Designing a nanobody against a DPANN methyltransferase domain

The surface this nanobody covers is made of the first residues of the target chain, several neighbouring strands and the loops beside them, a mix of hydrophobic and charged side chains. The target is a methyltransferase type 11 domain-containing protein from the DPANN group. None of these binders has been made or assayed, so all structures and outcomes are computed predictions.

Target sequence: MIKKLNLGSGKDYKKGEEWTNLDYNNDYKTDVNHDLDKYSYPFKDEEFDYVYCSHILEHVKDLFKTLREIERIIKPGGKFHIRVPHFSNGNGYNDLTHRRFFGWHTFPQLLEGYYRERYNFKIKSMRFNYLAEGHQTANKLFSWFFNILPKQFYERFLCWVLPVGEIELLLKKIK

Starting nanobody: DVQLQASGGGSVQAGGSLRLSCVASQNVSTLNDMGWYRQVPGSQRERVALIWDEYEFYAGSVEGRFTISRDNAKNSIYLQMNNLKPEDSAVYYCRAYKGSIYWGQGTQVTVSS

The two are predicted to dock like this:
């Protein structure tokens, strides 16, 4: 059986024996109650095949330590699926609990060692999503449009007029 | 309950290729995951490859040599095994998970030096 982690599940509780839903907020159904800013996470090394992290990394105090813990708990060859708000998304400015902003180059730059941190992740895919939720047909069409643009050009010249909701990444743990 | 029929085993020289097939009695899109396991006599079954949704997972020993795939129209999964080594010799089993674990019949793969 594949083992999956929903990190910071909130209202998005994922059903199934293969899922572990972790969140700190006791107001929502969770399988593991744990503060993401408390290390170490209550999991064994290399426990999960797949870690899903949707709109959480903007809230953590220490992104580097959080990423280190996620690296520890993912199996070699496992997948780390990330969704974060794009810095042009106005909702990111409405939420006082956001600690940072993400651009297209944030994770590539981090994984290349820009901050003198090394992680055993490789980017398998990246894309913009026009909306972070809802509207399947319109979201696909507009998302396609933003993904054919040169990303540096879009982020420098267009994103403040034509914003996107989020960046979606799939990382693979190498070793 | 899910019934699985595995086929495609055989004998091959080292460096050769084989393609295993597994047909499910249910629509494979309704299964939580499917995969291939292998067993050498006297050892436990080990996971070789697994497919879930659009994601593929491989054991380190077969990464880059084996490819799992799914064909929803034929209710099948496949294991393309390239650059086979003698240590790949085992009985290969197709597995599905849907609330419970379901196993197919084994198919023997033998790789000669």
């Amino acid at each position: 059986m594949i083992k999956k982690l929903n990190l910071g599940s909130g209202k998005d509780y994922k059903k199934g024996e293969e899922w572990t839903n972790l969140d700190y907020n006791n107001d929502y159904k969770t399988d593991v109650n744990h503060d993401l800013d408390k290390y170490s996470y209550p999991f064994k090394d290399e426990e999960f095949d797949y870690v899903y992290c949707s709109h959480i990394l903007e809230h953590v105090k220490d992104l580097f330590k959080t990423l280190r813990e996620i690296e520890r708990i993912i199996k070699p060859g496992g997948k780390f699926h990330i969704r974060v708000p794009h810095f042009s998304n106005g909702n990111g400015y409405n939420d006082l609990t956001h600690r940072r902003f993400f651009g297209w180059h944030t994770f590539p730059q981090l994984l290349e060692g820009y901050y003198r941190e090394r992680y055993n992740f490789k980017i398998k895919s990246m894309r913009f999503n026009y909306l972070a939720e809802g509207h399947q047909t319109a979201n696909k069409l507009f998302s396609w449009f933003f993904n054919i643009l040169p990303k540096q050009f879009y982020e420098r010249f267009l994103c403040w007029v034509l914003p996107v909701g989020e960046i979606e990444l799939l990382l693979k743990k190498i070793k | 309950d899910v019934q699985l029929q595995a086929s495609g085993g055989g004998s091959v020289q080292a460096g050769g290729s084989l393609r295993l097939s597994c047909v499910a009695s249910q629509n494979v899109s309704t299964l939580n995951d499917m995969g291939w396991y292998r067993q050498v006599p006297g050892s436990q079954r080990e996971r070789v490859a697994l497919i879930w949704d659009e994601y593929e997972f491989y054991a380190g020993s077969v990464e880059g040599r084996f490819t799992i795939s799914r064909d929803n129209a034929k209710n099948s999964i496949y294991l393309q095994m390239n650059n086979l080594k003698p240590e790949d010799s085992a009985v290969y089993y197709c597995r599905a998970y849907k609330g419970s674990i379901y196993w197919g019949q084994g198919t023997q793969v033998t790789v000669s030096s």

Numbering runs sequentially along each chain, without an antibody scheme. Every swap is in the binder, and each mutant is built from and compared with the current lead, initially the starting nanobody.

Mutant 1. What comes of combining E56Y and F57V in CDR2 with R95H in CDR3? Result: predicted binding is about the same, and the swaps are dropped. Position 56 loses its backbone hydrogen bond to target Lys79. Phe57 packs against target Ile2, Asp49 and Lys79, whereas the smaller valine only grazes Ile2 and Asp49. Binder Tyr55 leaves target Tyr50, and binder Glu63 loses its salt bridge to target Lys172. Perhaps in compensation, His95 and binder Tyr37 hydrogen-bond to the backbone of target Met1, against which His95 and binder Asp33 and Leu50 now pack.

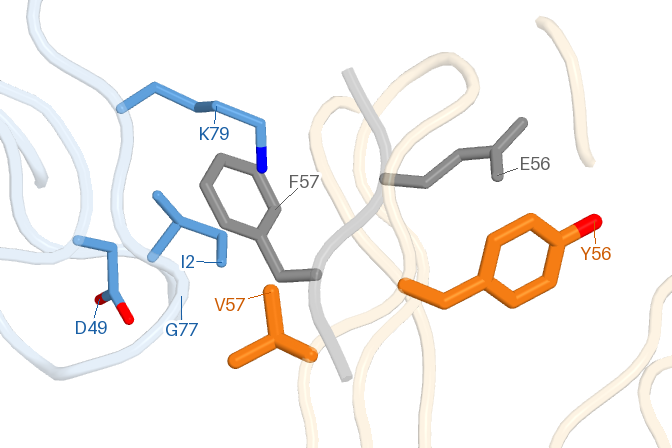
F57V and E56Y beside target Ile2, Asp49, Gly77 and Lys79, with old side chains gray, new ones orange and target residues blue. The close-ups each come from a single predicted structure, whose polar contacts are dashed; the text follows the consensus of the predictions, so the two can differ.

Mutant 2. How does W52Y, a change of aromatic ring in CDR2, fare? Result: it is a far poorer predicted binder, with no reliable pose. In the current lead, Trp52 lies against target Ile2, Lys4, Trp19 and Tyr50. Tyrosine has a smaller ring with a polar tip, which may cover this largely hydrophobic patch less well.

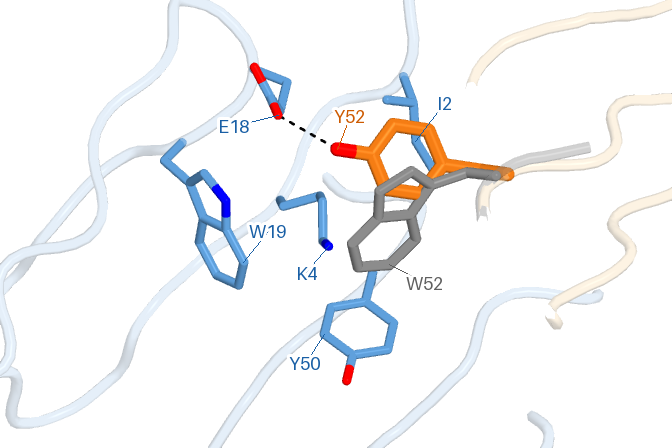
W52Y with target Ile2, Lys4, Glu18, Trp19 and Tyr50.

Mutant 3. What does Y55V in CDR2 do? Result: the swap is predicted to impair binding severely, leaving the pose uncertain. Binder Tyr55 rests on target Tyr50 and Leu170. Valine is hydrophobic but short and branched, and probably cannot span them as a flat ring does.

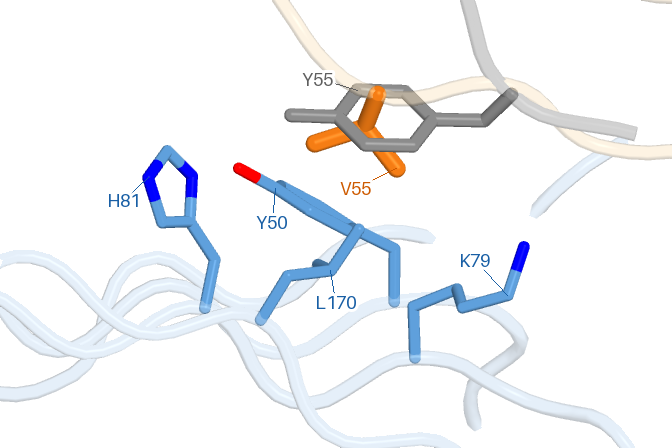
Y55V with target Tyr50, Lys79, His81 and Leu170.

Mutant 4. What follows from D33N, an acid-to-amide swap in CDR1? Result: the mutant underperforms badly in silico and has no dependable placement. Asp33 only brushes target Met1 and Ile2, so its contacts hardly explain the loss. Asparagine is similar in size, which suggests that the negative charge matters, perhaps by attracting the amino group at the start of the target chain.

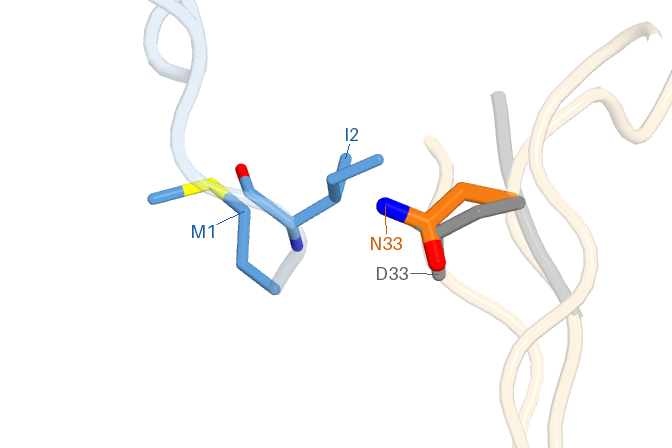
D33N, overlaid on the lead's pose, with target Met1 and Ile2.

Mutant 5. How does the complex respond to W52R in CDR2? Result: this is a much poorer predicted binder, without a trustworthy pose. Arginine trades the broad ring that covers target Ile2, Trp19 and Tyr50 for a flexible, positive side chain. That charge would also sit near target Lys4, a plausible source of repulsion.

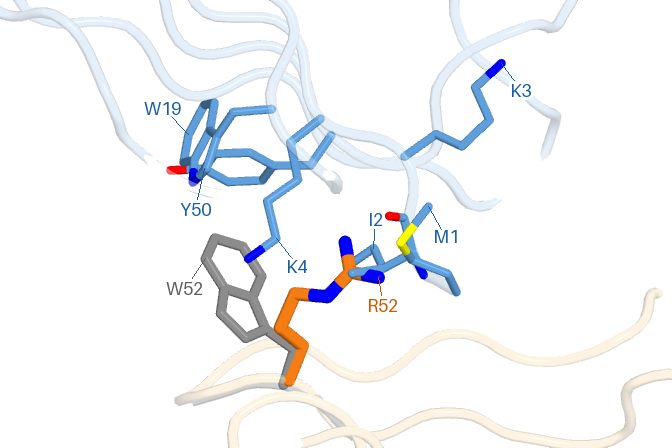
W52R, overlaid on the lead's pose, with target Ile2, Lys4, Trp19 and Tyr50.

Mutant 6. And Y55R, in the same loop? Result: it is predicted to impair binding greatly, and no clear pose emerges. Arginine has the length that valine lacks, but it probably cannot reproduce the ring's packing on target Tyr50 and Leu170, and it brings positive charge toward target Lys79.

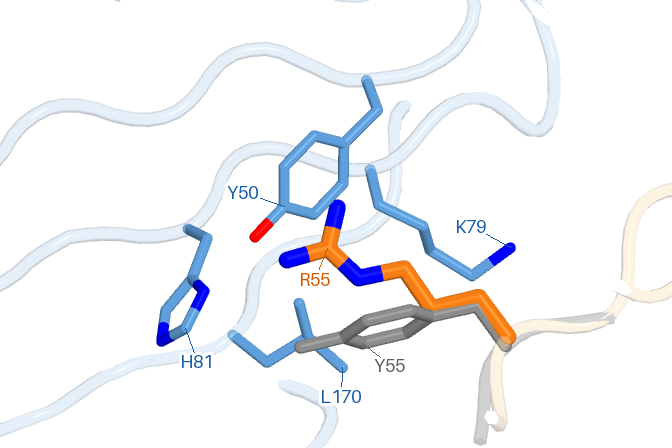
Y55R, overlaid on the lead's pose, with target Tyr50, Lys79, His81 and Leu170.

Mutant 7. What happens when D33P in CDR1 joins Y55H and F57Y in CDR2? Result: the mutant underperforms by a wide margin in silico, with its position unresolved. Proline removes the acid near target Met1, histidine offers target Tyr50 and Leu170 a smaller, more polar ring, and tyrosine adds a hydroxyl to the ring that meets target Ile2. Any of these could be responsible.

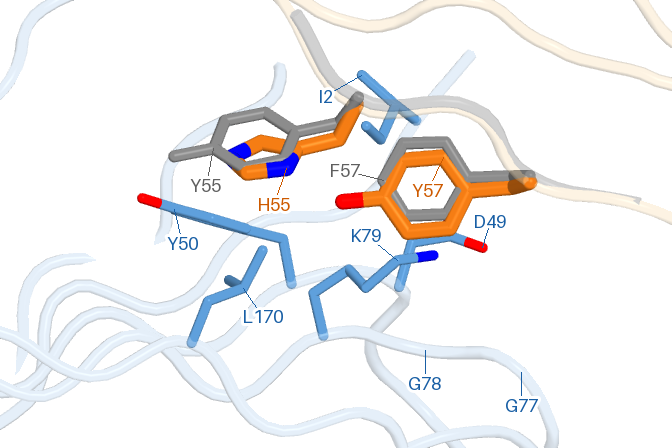
F57Y and Y55H, overlaid on the lead's pose, with target Ile2, Asp49, Tyr50, Lys79 and Leu170.

Mutant 8. What is the effect of Y97F in CDR3? Result: it is a poorer predicted binder, and its pose is in doubt. Tyr97 packs against target Met1 and hydrogen-bonds to target Glu17. Phenylalanine keeps the ring but has no hydroxyl to offer the acid, which is the likely cost.

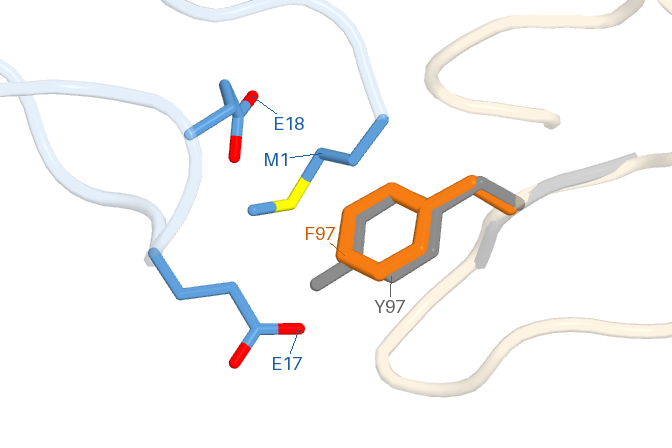
Y97F with target Met1, Glu17 and Glu18.

Mutant 9. How do V28I and L31I in CDR1 fare with Y55F in CDR2? Result: together they are predicted to impair binding sharply, and no convincing pose is found. Neither Val28 nor Leu31 has a lasting contact with the target, and Phe55 keeps a ring that could meet target Tyr50 and Leu170. The contacts leave this loss unexplained, though the CDR1 swaps might alter their loop's shape.

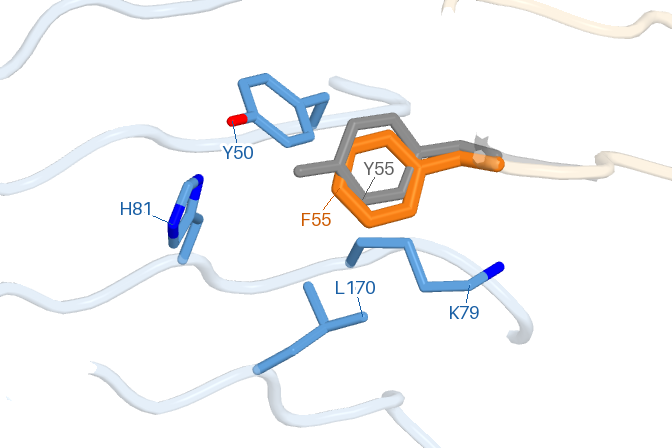
Y55F with target Tyr50, Lys79, His81 and Leu170.

Mutant 10. What about S29T in CDR1 with W52F and Y55F in CDR2? Result: the mutant performs about level with the current lead in silico and is not kept. Position 29 stays clear of the target. Phe52 holds target Ile2, Lys4 and Tyr50 but loses Trp19, while Phe55 holds target Tyr50 and Leu170 and adds His81. Binder Tyr97 also gains packing on target Glu18. In this combination, at least, plain hydrophobic rings serve at both CDR2 positions.

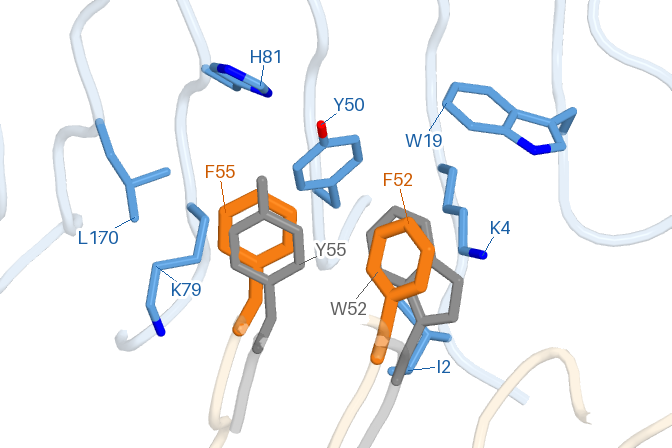
W52F and Y55F with target Ile2, Lys4, Trp19, Tyr50, His81 and Leu170.

Mutant 11. What does D33E in CDR1 bring? Result: it is predicted to improve binding, and the mutant becomes the current lead. Where aspartate only skims target Met1 and Ile2, glutamate packs on both and hydrogen-bonds to the Ile2 backbone. Binder Tyr37 gains a hydrogen bond to the Met1 backbone, and binder Tyr97 packs on target Glu18. The extra methylene seems to supply reach while preserving the charge that D33N removes.

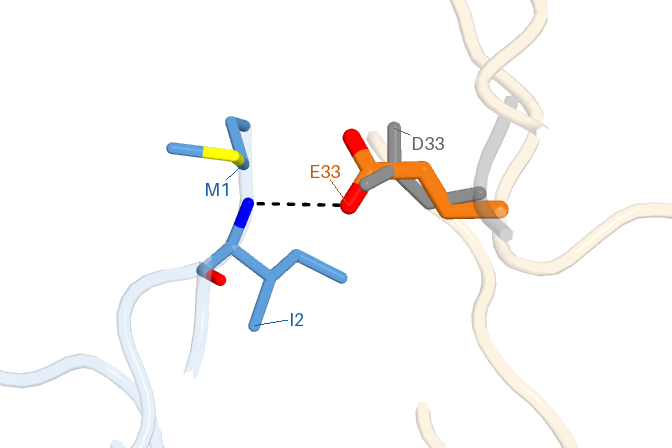
D33E with target Met1 and Ile2.

Mutant 12. With Glu33 in place, how does R95Q in CDR3 fare? Result: the mutant outperforms the current lead in silico and replaces it. Arginine and glutamine both make only glancing contact with target Met1, so the contacts do not account for the gain. Removing a positive charge near the target's amino terminus may help.

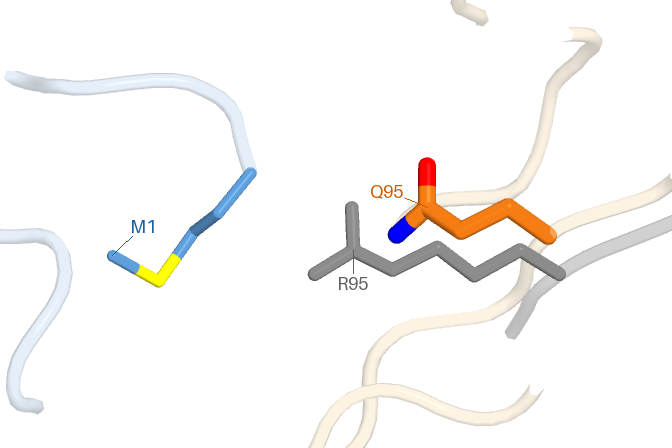
R95Q with target Met1.

Mutant 13. What comes of V28I and N32I in CDR1 with Q95Y in CDR3? Result: this is a better predicted binder, and all the swaps pass into the current lead. Position 28 remains away from the target. Asn32 by now only grazes target Glu18, and Ile32 lightly touches both Glu18 and Lys4. Tyr95 turns a faint contact with target Met1 into a hydrogen bond to its backbone. That bond is a plausible contributor, but no swap here is tried alone.

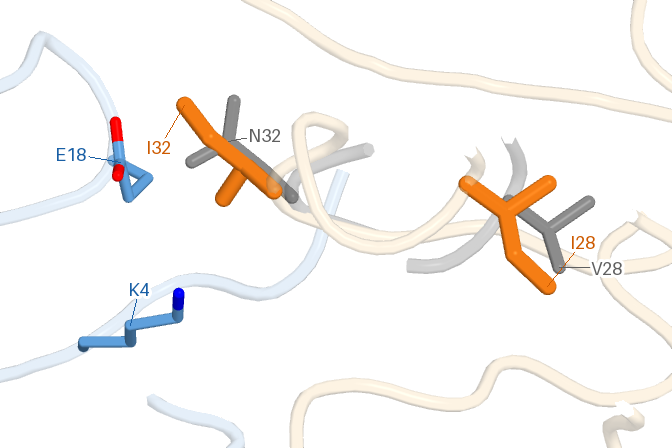
N32I and V28I with target Lys4 and Glu18.

Mutant 14. What happens when CDR2 takes L50Y, Y55F and F57L together? Result: the mutant underperforms heavily in silico. Binder Tyr50 keeps leucine's contact with target Ile2, and also packs on and hydrogen-bonds to target Asp49. Phe55 retains its packing and adds target Lys79, but loses the hydrogen bond that Tyr55 now makes to target His81. Leu57 leaves target Ile2, Asp49 and Lys79 for Gly77. Binder Arg47 loses its salt bridge to Asp49, and both it and binder Tyr37 release the Met1 backbone. New contacts, including a salt bridge from binder Asp53 to target Lys4, apparently cannot make up for this.

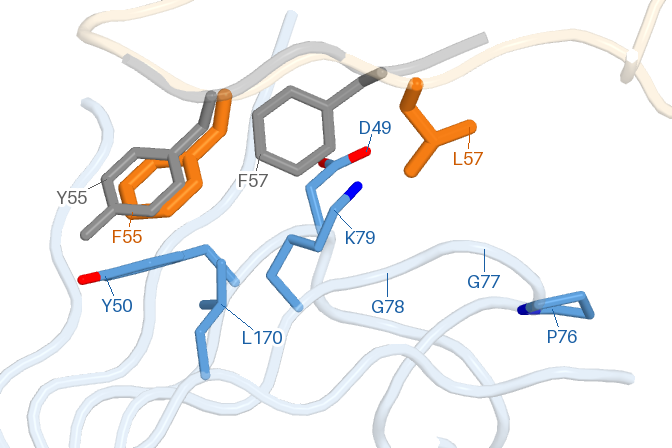
F57L and Y55F with target Asp49, Tyr50, Gly77, Lys79 and Leu170.

Mutant 15. How does F57M in CDR2 do by itself? Result: it is a far poorer predicted binder, and its placement is unreliable. Phe57 lies against target Ile2, Asp49 and Lys79. Methionine is also hydrophobic, but its flexible chain may fill that space less well than a rigid ring.

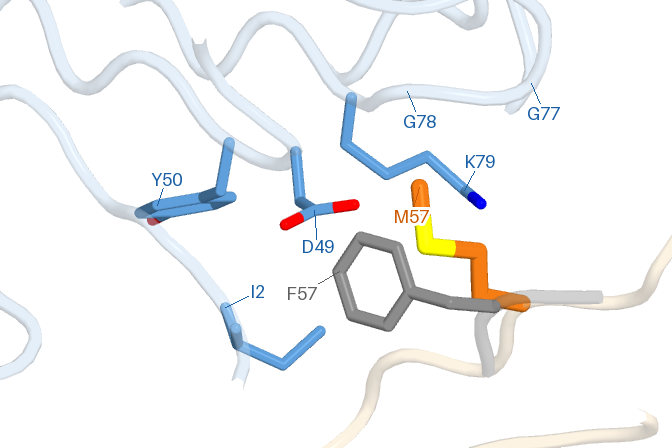
F57M with target Ile2, Asp49, Tyr50 and Lys79.

Mutant 16. What does Y97F in CDR3 do on this later background? Result: the swap is predicted to impair binding severely, with no settled pose. Tyr97 now packs on target Met1 and Glu18 and hydrogen-bonds to Glu18. Its acidic partner has changed since mutant 8, yet the hydroxyl again appears to be important.

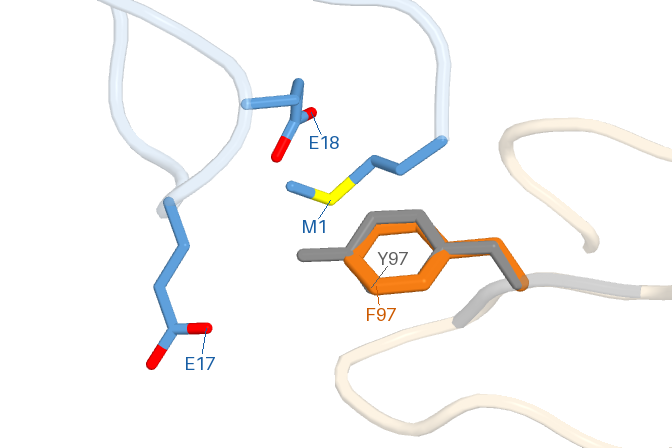
Y97F, overlaid on the lead's pose, with target Met1, Glu17 and Glu18.

Mutant 17. How do Y55F and F57W in CDR2 combine with Y95D in CDR3? Result: the mutant underperforms greatly in silico and lacks a credible pose. Phe55 cannot keep the hydroxyl bond to target His81, tryptophan may crowd the space by target Asp49 and Lys79, and aspartate may be too short to reach the Met1 backbone. Their separate effects are unknown.

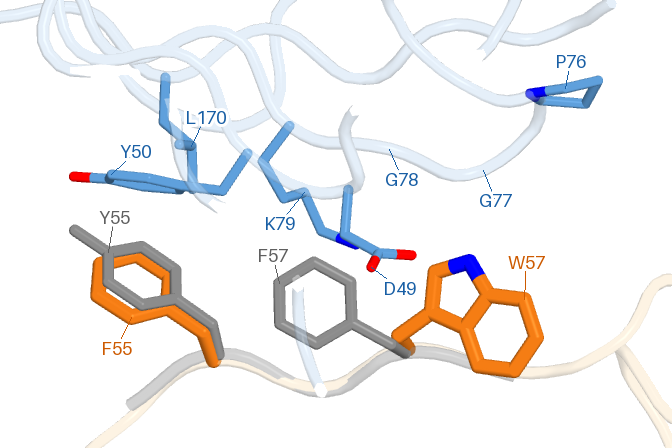
F57W and Y55F, overlaid on the lead's pose, with target Asp49, Tyr50, Lys79 and Leu170.

Mutant 18. What is the effect of L50P in CDR2? Result: predicted binding is essentially unchanged, and the current lead stays. Proline packs on target Ile2 as leucine does, so a compact nonpolar side chain seems sufficient here. Binder Tyr95 loses its hydrogen bond to the Met1 backbone, which cautions against crediting that bond alone for mutant 13.

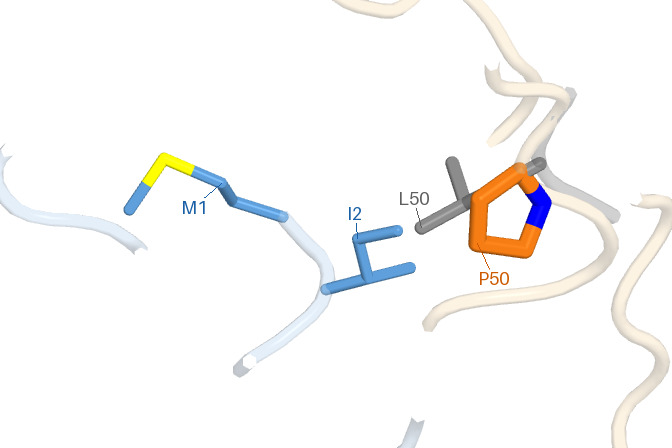
L50P with target Met1 and Ile2.

The best design overall is mutant 13, which differs from the start by V28I, N32I, D33E and R95Y. It is a far better predicted binder than the starting nanobody, and its interface is modelled with confidence.

Final nanobody: DVQLQASGGGSVQAGGSLRLSCVASQNISTLIEMGWYRQVPGSQRERVALIWDEYEFYAGSVEGRFTISRDNAKNSIYLQMNNLKPEDSAVYYCYAYKGSIYWGQGTQVTVSS

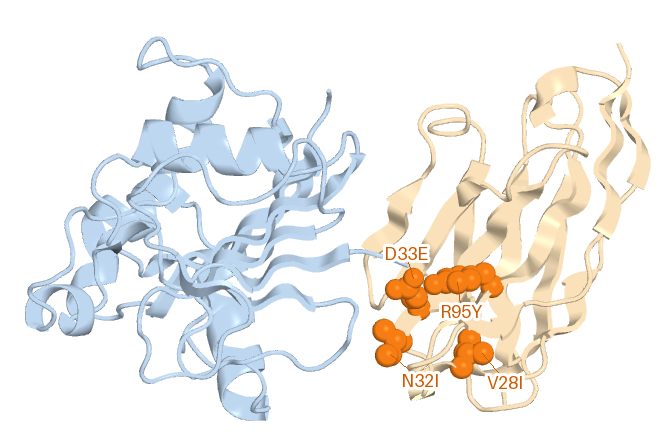
The final complex, with the target pale blue, the binder pale orange and the side chains that differ from the start as orange spheres.

For this target, the predictions favor a binder that surrounds the start of the target chain. Glutamate at binder position 33 packs on target Met1 and Ile2 and bonds to the Ile2 backbone, while binder Tyr37, Arg47 and Tyr95 bond to the Met1 backbone. Position 95 does better with glutamine than arginine, and tyrosine serves in the best design. Position 97 needs tyrosine, whose hydroxyl can reach target Glu17 or Glu18.

They also favor aromatic rings in CDR2: Trp52 over target Ile2, Lys4, Trp19 and Tyr50; Tyr55 against target Tyr50, Leu170 and His81; and Phe57 against target Ile2, Asp49 and Lys79. Position 50 can be leucine or proline. The best design retains the backbone bond from binder Glu56 to target Lys79, and salt bridges from binder Arg47 to target Asp49 and binder Glu63 to target Lys172. The swaps to avoid, on these predictions, are asparagine at 33, tyrosine or arginine at 52, valine or arginine at 55, methionine at 57 and phenylalanine at 97.